# Nanobody variants against a bacterial thioredoxin

The target is a bacterial thiol reductase thioredoxin: MTEVLELTDKTYPSFIEDTKKVVFIDFYSETCAPCQSLLTILPLLAEHYQDEDVVIAKVNSELNPKLSAKFMVKSVPLTLVIGQDKMVKKADVGLKTIDAYVKMIDKALGKDLGLFARLFG

The starting nanobody is: EVQLVESGGGLVQPGGSLRLSCAASGFTYSHLLMSWVRQAPGKGLEWIGRIYYSGSTSYNPSLQSLVTISRDNSKNTLYLQMNSLRAEDTATYYCARPSGDNSIGIAYWGQGTTVTVSS

This is the structural model for those sequences.
């Protein structure tokens, strides 16, 4: 499945309890122009990770004040990655490149950043 | 179903150049990170390099002067340009996406395309 999951104050608690995957979350608002650019990136991430243990999710920060407070969302877009251990591994404010998001998620998956380190070591 | 198909291999003389292609299918969008690897007869895998969606690359330092990886996102195609080829570059070349768990785990492989460098 290549879907971007919408999470809300109602759905997040059971979702995070049940998931065994890395979770990438984009906090956005409707009036935020750089948020709109990031929203167009999310489907590309979802397809890229379709066969890996990753969920690509989004949260409307204005409609979900409990989640916004929980993650101290002061400015959007805010992205964060929750590891398989349920711990926040990275949080970034502002729009980044798609390459940066791939690196962020891959690090949380525990990918060897240098395949050649293993090949040469 | 995601499929990777390499092409462009063949017989080439020493000192020659060759461009390999990797066509990806089964995506609605483009792949965001891909790698080239090769395997010479009787040898293990050797990582050549990787390329991100933006075109940003990273190479095996021992091959960096000989190869260039590029991509065409509109065609969902990855390229490997090789120059000044030598007999030791004889190998099957694969495009691949590494997995996240350790060493050289690979989530997707193509069938490979064979390059033979010989007089």
């Amino acid at each position: 499945m290549t879907e971007v999951l919408e999470l809300t104050d109602k759905t997040y608690p059971s979702f995070i309890e049940d998931t065994k995957k890395v979770v990438f979350i984009d906090f956005y608002s409707e009036t935020c122009a750089p948020c709109q650019s990031l929203l167009t990136i999310l489907p590309l991430l979802a397809e890229h990770y379709q066969d890996e243990d990753v969920v690509i999710a989004k949260v409307n920060s204005e409609l979900n004040p409990k989640l916004s407070a929980k993650f101290m969302v002061k400015s959007v877009p805010l992205t964060l990655v929750i590891g398989q251990d349920k711990m926040v591994k990275k949080a970034d404010v502002g729009l980044k490149t798609i390459d940066a998001y791939v690196k962020m998620i891959d690090k949380a998956l525990g990918k060897d950043l240098g395949l050649f380190a293993r090949l040469f070591g | 179903e995601v499929q990777l198909v390499e092409s462009g291999g063949g017989l080439v003389q020493p000192g020659g150049s060759l461009r390999l292609s990797c066509a990806a299918s089964g995506f609605t969008y483009s792949h965001l990170l891909m790698s080239w690897v090769r395997q010479a007869p009787g040898k293990g895998l050797e990582w050549i390099g990787r390329i991100y969606y933006s075109g940003s690359t990273s190479y095996n330092p021992s091959l960096q002067s000989l190869v260039t990886i590029s991509r065409d996102n509109s065609k969902n195609t990855l390229y490997l340009q090789m120059n000044s080829l030598r007999a030791e570059d004889t190998a099957t070349y694969y495009c691949a996406r590494p997995s996240g768990d350790n060493s050289i785990g690979i989530a997707y492989w193509g069938q490979g395309t064979t390059v033979t460098v010989s007089s």

The site is largely helical. Target L44, L45, I98 and V102 form a hydrophobic patch beside H48, bordered by acidic E47, D51, E52 and D99. The nanobody's CDR1 covers the patch and target E47, CDR2 meets target D99, and CDR3 reaches target D51 and E52. Numbering is sequential along each chain and follows no antibody scheme.

All structures and outcomes here are computed predictions, and no binding has been measured. Each candidate is made from the best design so far and compared with it, and its edits are dropped unless it ranks higher.

## S54G+I104V

Binder S54 in CDR2 hydrogen-bonds to target D99 through both backbone and side chain, while I104 in CDR3 rests on target L119. With both shortened, the candidate is predicted to bind far worse and has no reliable pose. Losing the serine hydroxyl is a plausible cause, though the two edits cannot be separated.

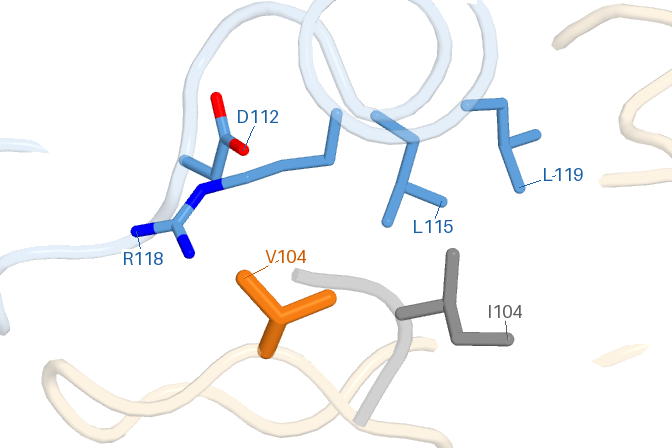
Binder I104V is shown with the old side chain gray, the new one orange, and target D112, L115, R118 and L119 blue. Dashes in these pictures mark polar contacts in a single prediction; some don't hold up in repeat predictions, and the text doesn't count them.

## G26N+Y53V

G26 in CDR1 only grazes target E47. Y53 in CDR2 lies against target I98, and its backbone bonds to target D99. Predicted binding is far worse, with no dependable placement. Valine may cover less than the ring does, or CDR1 may need glycine's flexibility.

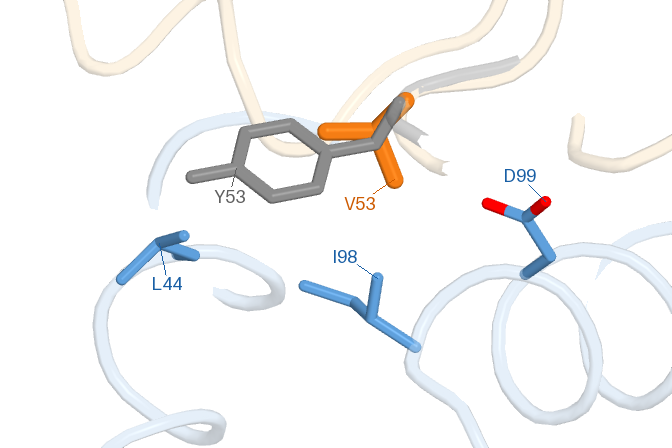
Binder Y53V is shown with target L44, I98 and D99.

## L32V+N102D

L32 in CDR1 sits among target L44, L45, H48, I98 and V102, whereas N102 in CDR3 just brushes target R118. This pair is predicted to bind much worse, and its pose is uncertain. Valine may be too short for the patch, and an added acid may suit this acidic site poorly.

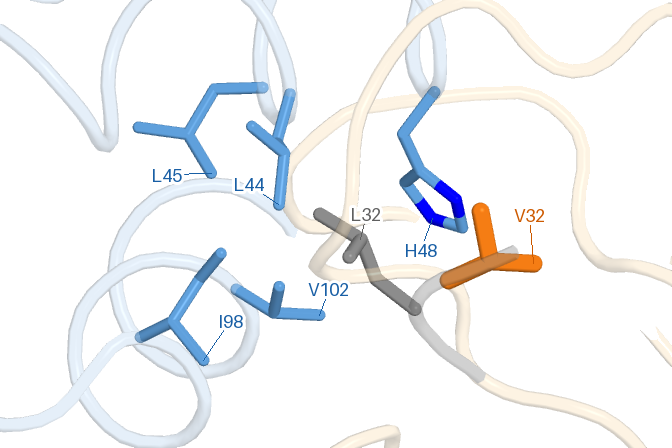
Binder L32V appears among target L44, L45, H48, I98 and V102.

## N102K+I104F+I106M

These edits all lie in CDR3, where N102 skims target R118, I104 contacts target L119, and I106 has no steady partner. The candidate is predicted to bind better, and all three edits are carried forward.

Binder K102 forms a salt bridge with target D53, and F104 spreads over target F116, L119 and F120. Binder M106 still makes no lasting contact. Charge pairing and a broader hydrophobic surface could both help, but no edit can be credited alone.

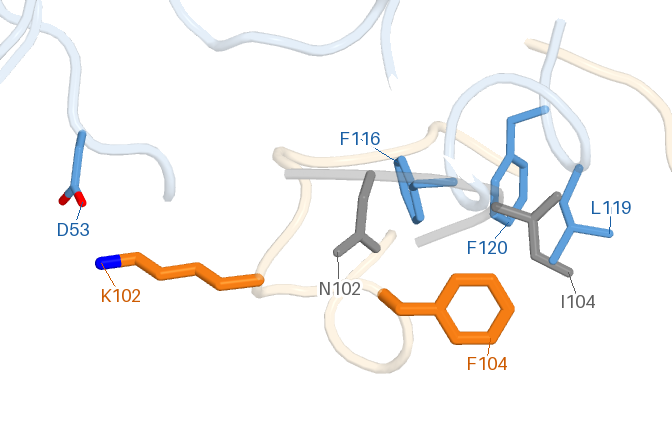
Binder I104F and N102K are drawn with target D53, F116, L119 and F120.

## L32T+S99G

Binder L32 fills the hydrophobic patch, and S99 in CDR3 lightly touches target E52 and K111. The edited nanobody is predicted to bind far worse and cannot be placed reliably. Threonine would bring a short, polar side chain to a nonpolar surface, and glycine may loosen CDR3.

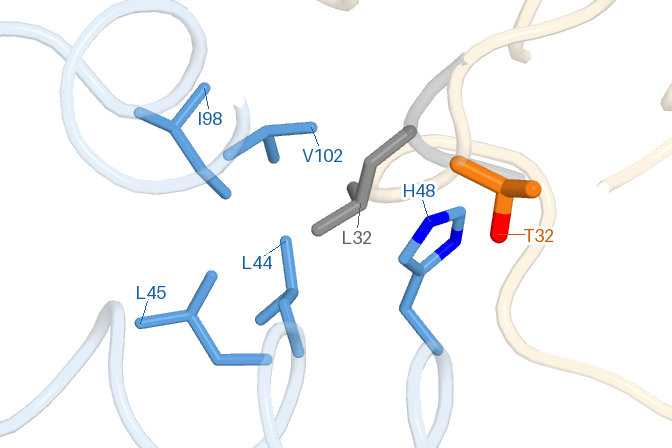
Binder L32T is shown with target L44, L45, H48, I98 and V102.

## S103P+G105A

Neither S103 nor G105 in CDR3 holds a steady contact with the target. The candidate is predicted to bind far better and becomes the best design so far.

The new residues make no steady contact either, but the pose shifts. Binder S99 gains a hydrogen bond to target E52 and binder Y108 settles against target D51, while framework W47 leaves target L119. Proline and alanine both restrict the backbone, so they may favor a loop shape that fits the acidic edge.

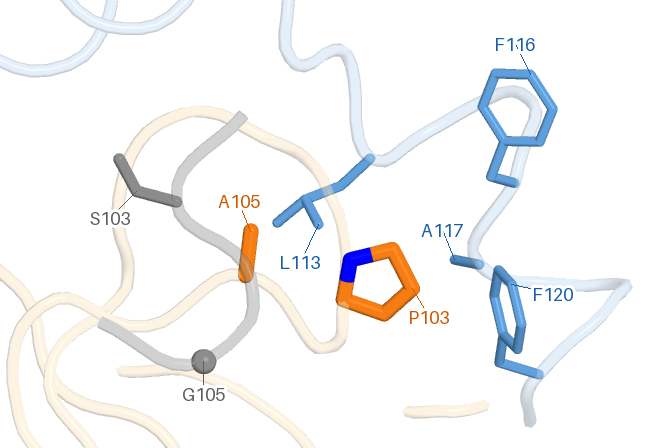
Binder S103P and G105A appear with target L113, F116, A117 and F120.

## G100Q

G100 in CDR3 makes only glancing contact with target E52, D106 and L109. Glutamine here is predicted to bind far worse, leaving no trustworthy pose. There may be no room for a side chain, or the loop may need backbone angles that glycine adopts most easily.

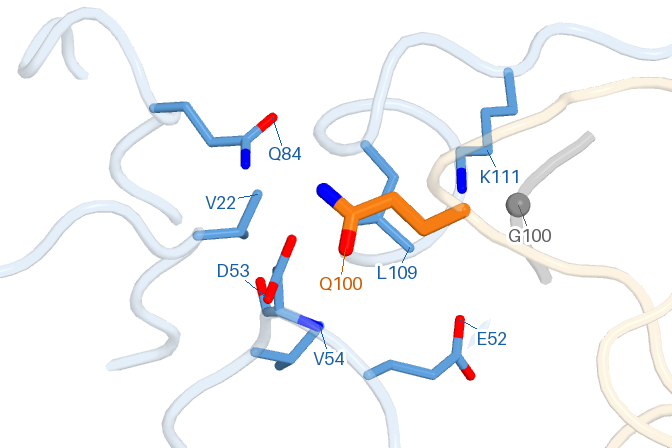
Binder G100Q is drawn with target E52, D53, L109 and K111.

## H31F+D101Y

H31 in CDR1 grazes target H48, and D101 in CDR3 grazes target D106 and K107. Together the replacements make predicted binding much worse.

Binder F31 stays in faint contact with target H48, and Y101 only brushes target L113 and F116. Framework W47 gains target F120, but binder L33 loses its packing against target V102. The added bulk may disturb how the loops sit.

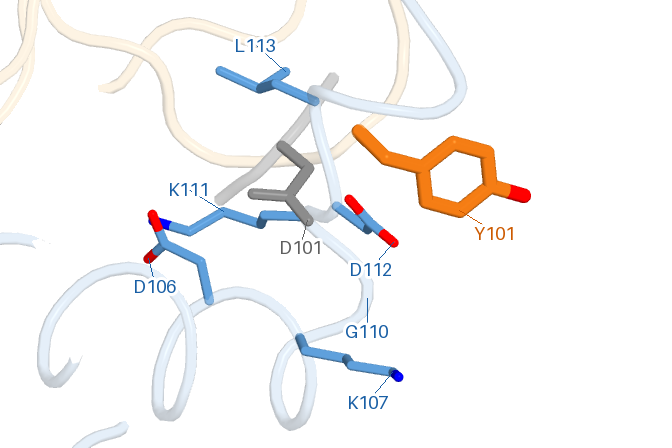
Binder D101Y is shown with target D106, K107 and G110 through L113.

## L33D

L33 in CDR1 leans on target V102. With aspartate in its place, the design is predicted to bind far worse, and no clear pose emerges. A carboxylate would probably be costly beside a hydrophobic surface and near target D106.

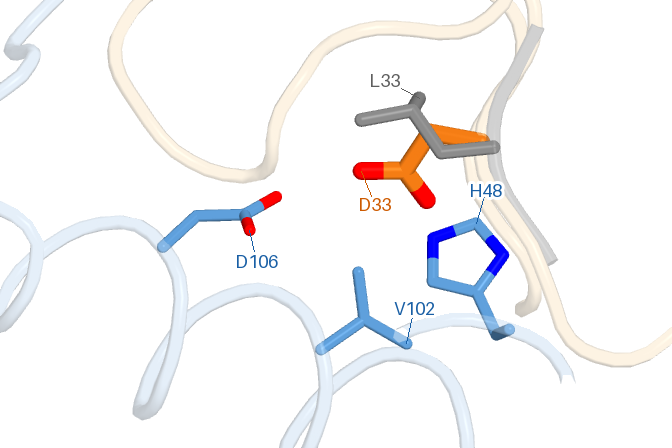
Binder L33D appears with target H48, V102 and D106.

## D101Y+P103A

Binder D101 lightly touches target D106 and K107, while binder P103 has no regular partner. Modelled binding is far worse, and the placement is unreliable. D101Y has now appeared in two poorer candidates, which casts suspicion on it, although removing the proline could also relax the loop.

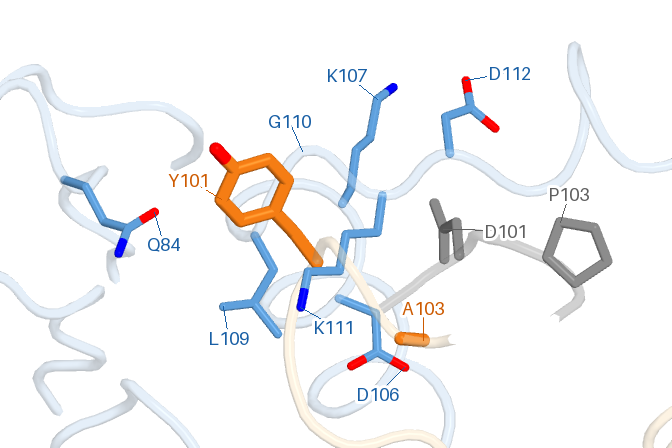
Binder D101Y and P103A are drawn with target Q84, D106, K107 and L109 through D112.

## Y53F

This edit removes only the hydroxyl from binder Y53, which contacts target I98 and bonds through its backbone to target D99. The candidate is predicted to bind far worse. Phenylalanine keeps both interactions, so the contacts do not explain the loss.

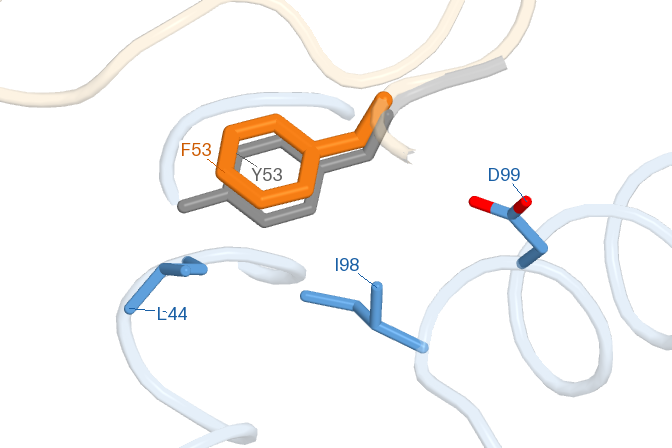
Binder Y53F is shown with target L44, I98 and D99.

## H31F

Binder H31, in marginal contact with target H48, now changes alone. This design is predicted to bind better, and the edit is kept.

F31 itself has no steady target contact. Binder T28 adds a hydrogen bond to target E47 and binder Y53 reaches target L44, while the backbone of binder L32 loses its bond to target H48. The benefit is probably indirect, through a resettling of the loops. The result also points to D101Y as the damaging part of H31F+D101Y.

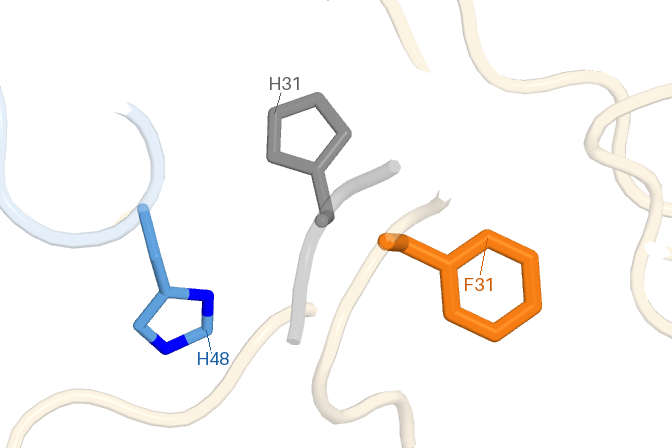
Binder H31F is drawn with target H48.

## L32P+S54T+K102N

Binder L32 occupies the patch, S54 bonds to target D99, and K102 now lies against target K111. Changing all three is predicted to make binding far worse, with no credible pose. Proline could distort CDR1, threonine could crowd target D99, and asparagine gives up a positive charge, so the cause remains open.

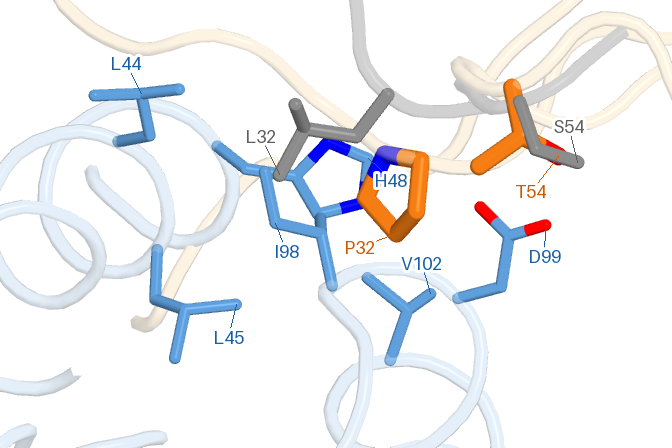
Binder L32P and S54T appear with target L44, L45, H48, I98, D99 and V102.

## Y52Q

Y52 in CDR2 lies across target D99, V102 and K103. The glutamine variant is predicted to bind much worse, and its position is uncertain. A flexible amide probably cannot replace the broad ring against this helix.

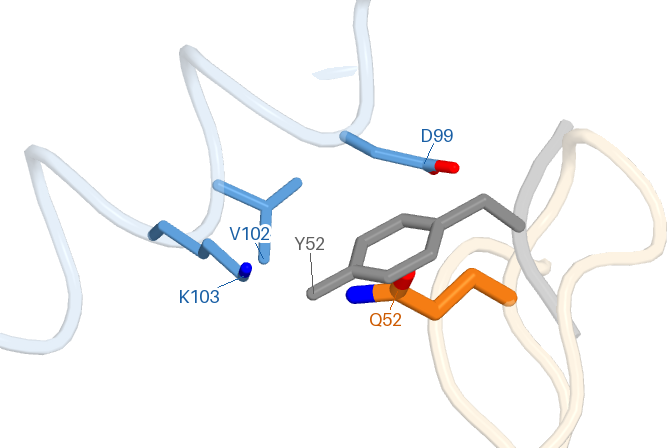
Binder Y52Q is shown with target D99, V102 and K103.

## L33G

In the best design so far, binder L33 only skims target H48, V102 and D106. Without its side chain, the nanobody is predicted to bind far worse and finds no settled pose. Such light contacts suggest that leucine also supports the shape of CDR1.

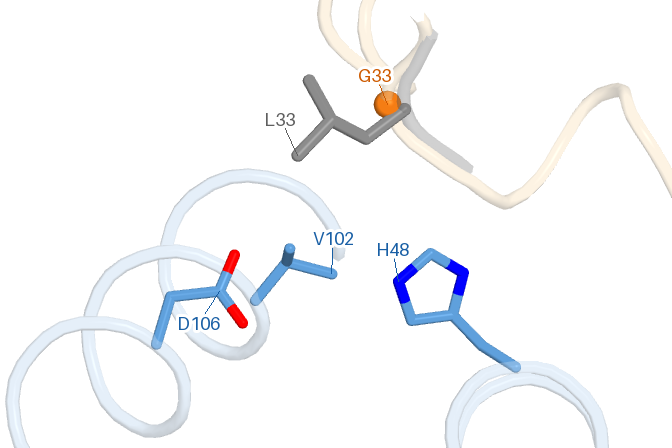
Binder L33G is drawn with target H48, V102 and D106.

## D101W

Binder D101 now makes backbone-to-backbone hydrogen bonds with target D106 and G110 and rests against target K107. Tryptophan gives far worse predicted binding.

The indole contacts target D106, A117 and G121, framework W47 picks up target F116 and F120, and binder L32 regains its backbone bond to target H48. The backbone bonds at binder position 101 are gone, however, and the new packing apparently does not compensate.

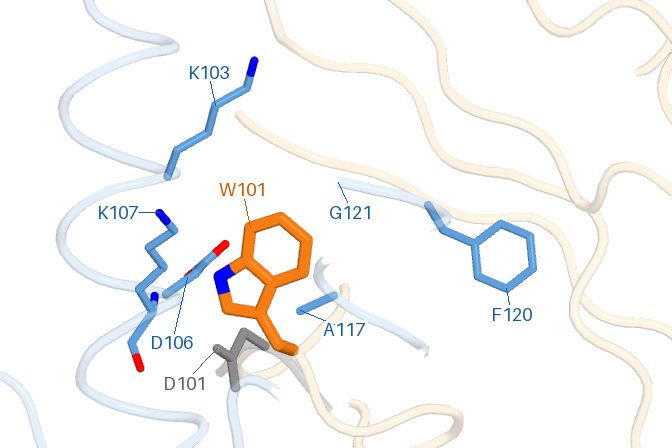
Binder D101W appears with target K103, D106, K107, A117, F120 and G121.

## Y53H+R97N+S99E

Binder Y53 covers target L44 and I98. In CDR3, R97 packs against and hydrogen-bonds to target H48 and forms a salt bridge with target E52, to which binder S99 also bonds. The candidate is predicted to bind far worse and lacks a reliable pose. Removing a positive charge while adding an acid near target E52 is a likely contributor.

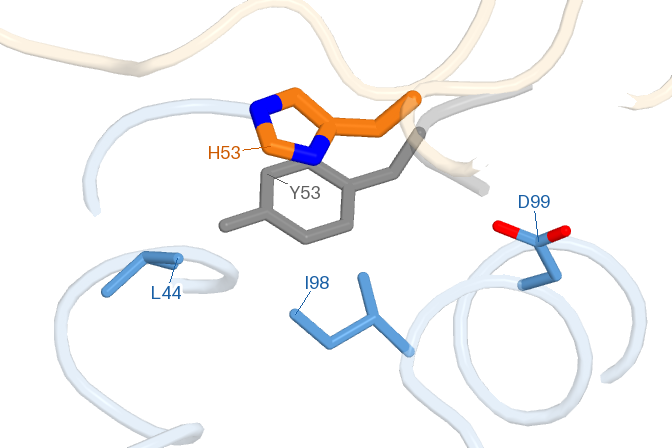
Binder Y53H is shown with target L44, I98 and D99.

## Y53E+R97T+K102Y

These edits replace binder Y53 on the hydrophobic patch, R97 at target H48 and E52, and K102 against target K111. Predicted binding is much worse, with no convincing placement. Each edit makes the binder more negative, which plausibly works against an acidic site.

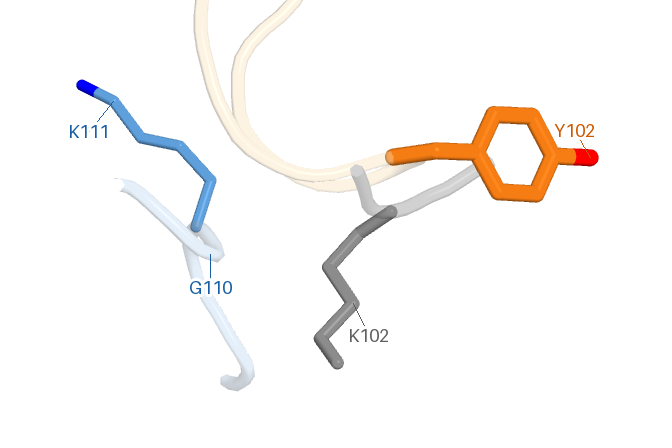
Binder K102Y is drawn with target G110 and K111.

## L33A+S54T

Binder L33 lightly touches target H48, V102 and D106, and binder S54 bonds to target D99. The pair is predicted to bind far worse, and the pose is unresolved. Alanine may support CDR1 too little, or threonine's methyl group may misalign the hydroxyl.

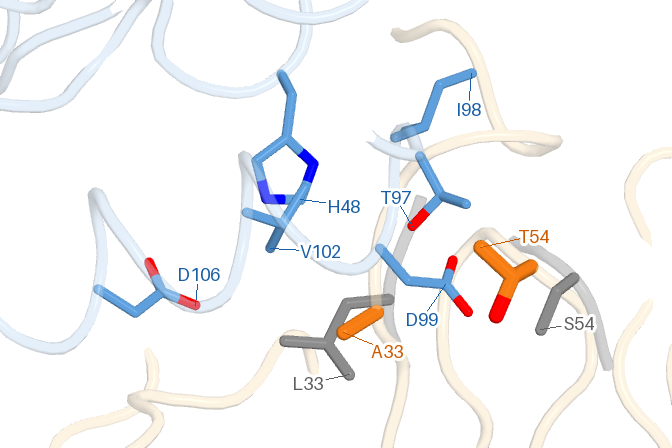
Binder S54T and L33A appear with target H48, T97, I98, D99, V102 and D106.

## The best design and what the target wants

The best design overall carries H31F+N102K+S103P+I104F+G105A+I106M. It is predicted to bind far better than the start, with a confidently modelled interface.

Its sequence is: EVQLVESGGGLVQPGGSLRLSCAASGFTYSFLLMSWVRQAPGKGLEWIGRIYYSGSTSYNPSLQSLVTISRDNSKNTLYLQMNSLRAEDTATYYCARPSGDKPFAMAYWGQGTTVTVSS

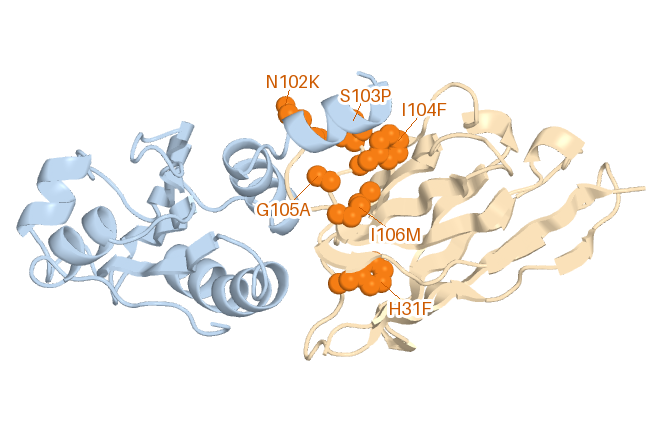
The final complex is shown with the target pale blue, the binder pale orange, and side chains that differ from the start as orange spheres.

The predictions favor a hydrophobic center with polar partners for the acids around it. In the binder, L32 fills the patch, flanked by Y29, Y52 and Y53, while F27 and T28 meet target E47. Small hydroxyl side chains at binder S54 and S99 bond to target D99 and E52, respectively. Positively charged binder R97 engages target H48 and E52, and binder Y108 holds target D51.

Loop shape also appears to matter. The predictions favor binder F31, L33 and G100, and P103 together with A105, although these touch the target only modestly, if at all. In the final pose, the backbone of binder D101 pairs with target D106 and G110, and binder K102 and A105 lie against target K111. The contacts first made by binder K102 and F104 are no longer among the main ones.

The changes to avoid, by these predictions, are replacing the CDR2 tyrosines, putting glycine or an acid at binder position 33, and adding bulk at binder positions 100 or 101. Replacing binder L32, S54 or R97 also fares badly, though that evidence comes only from combined edits.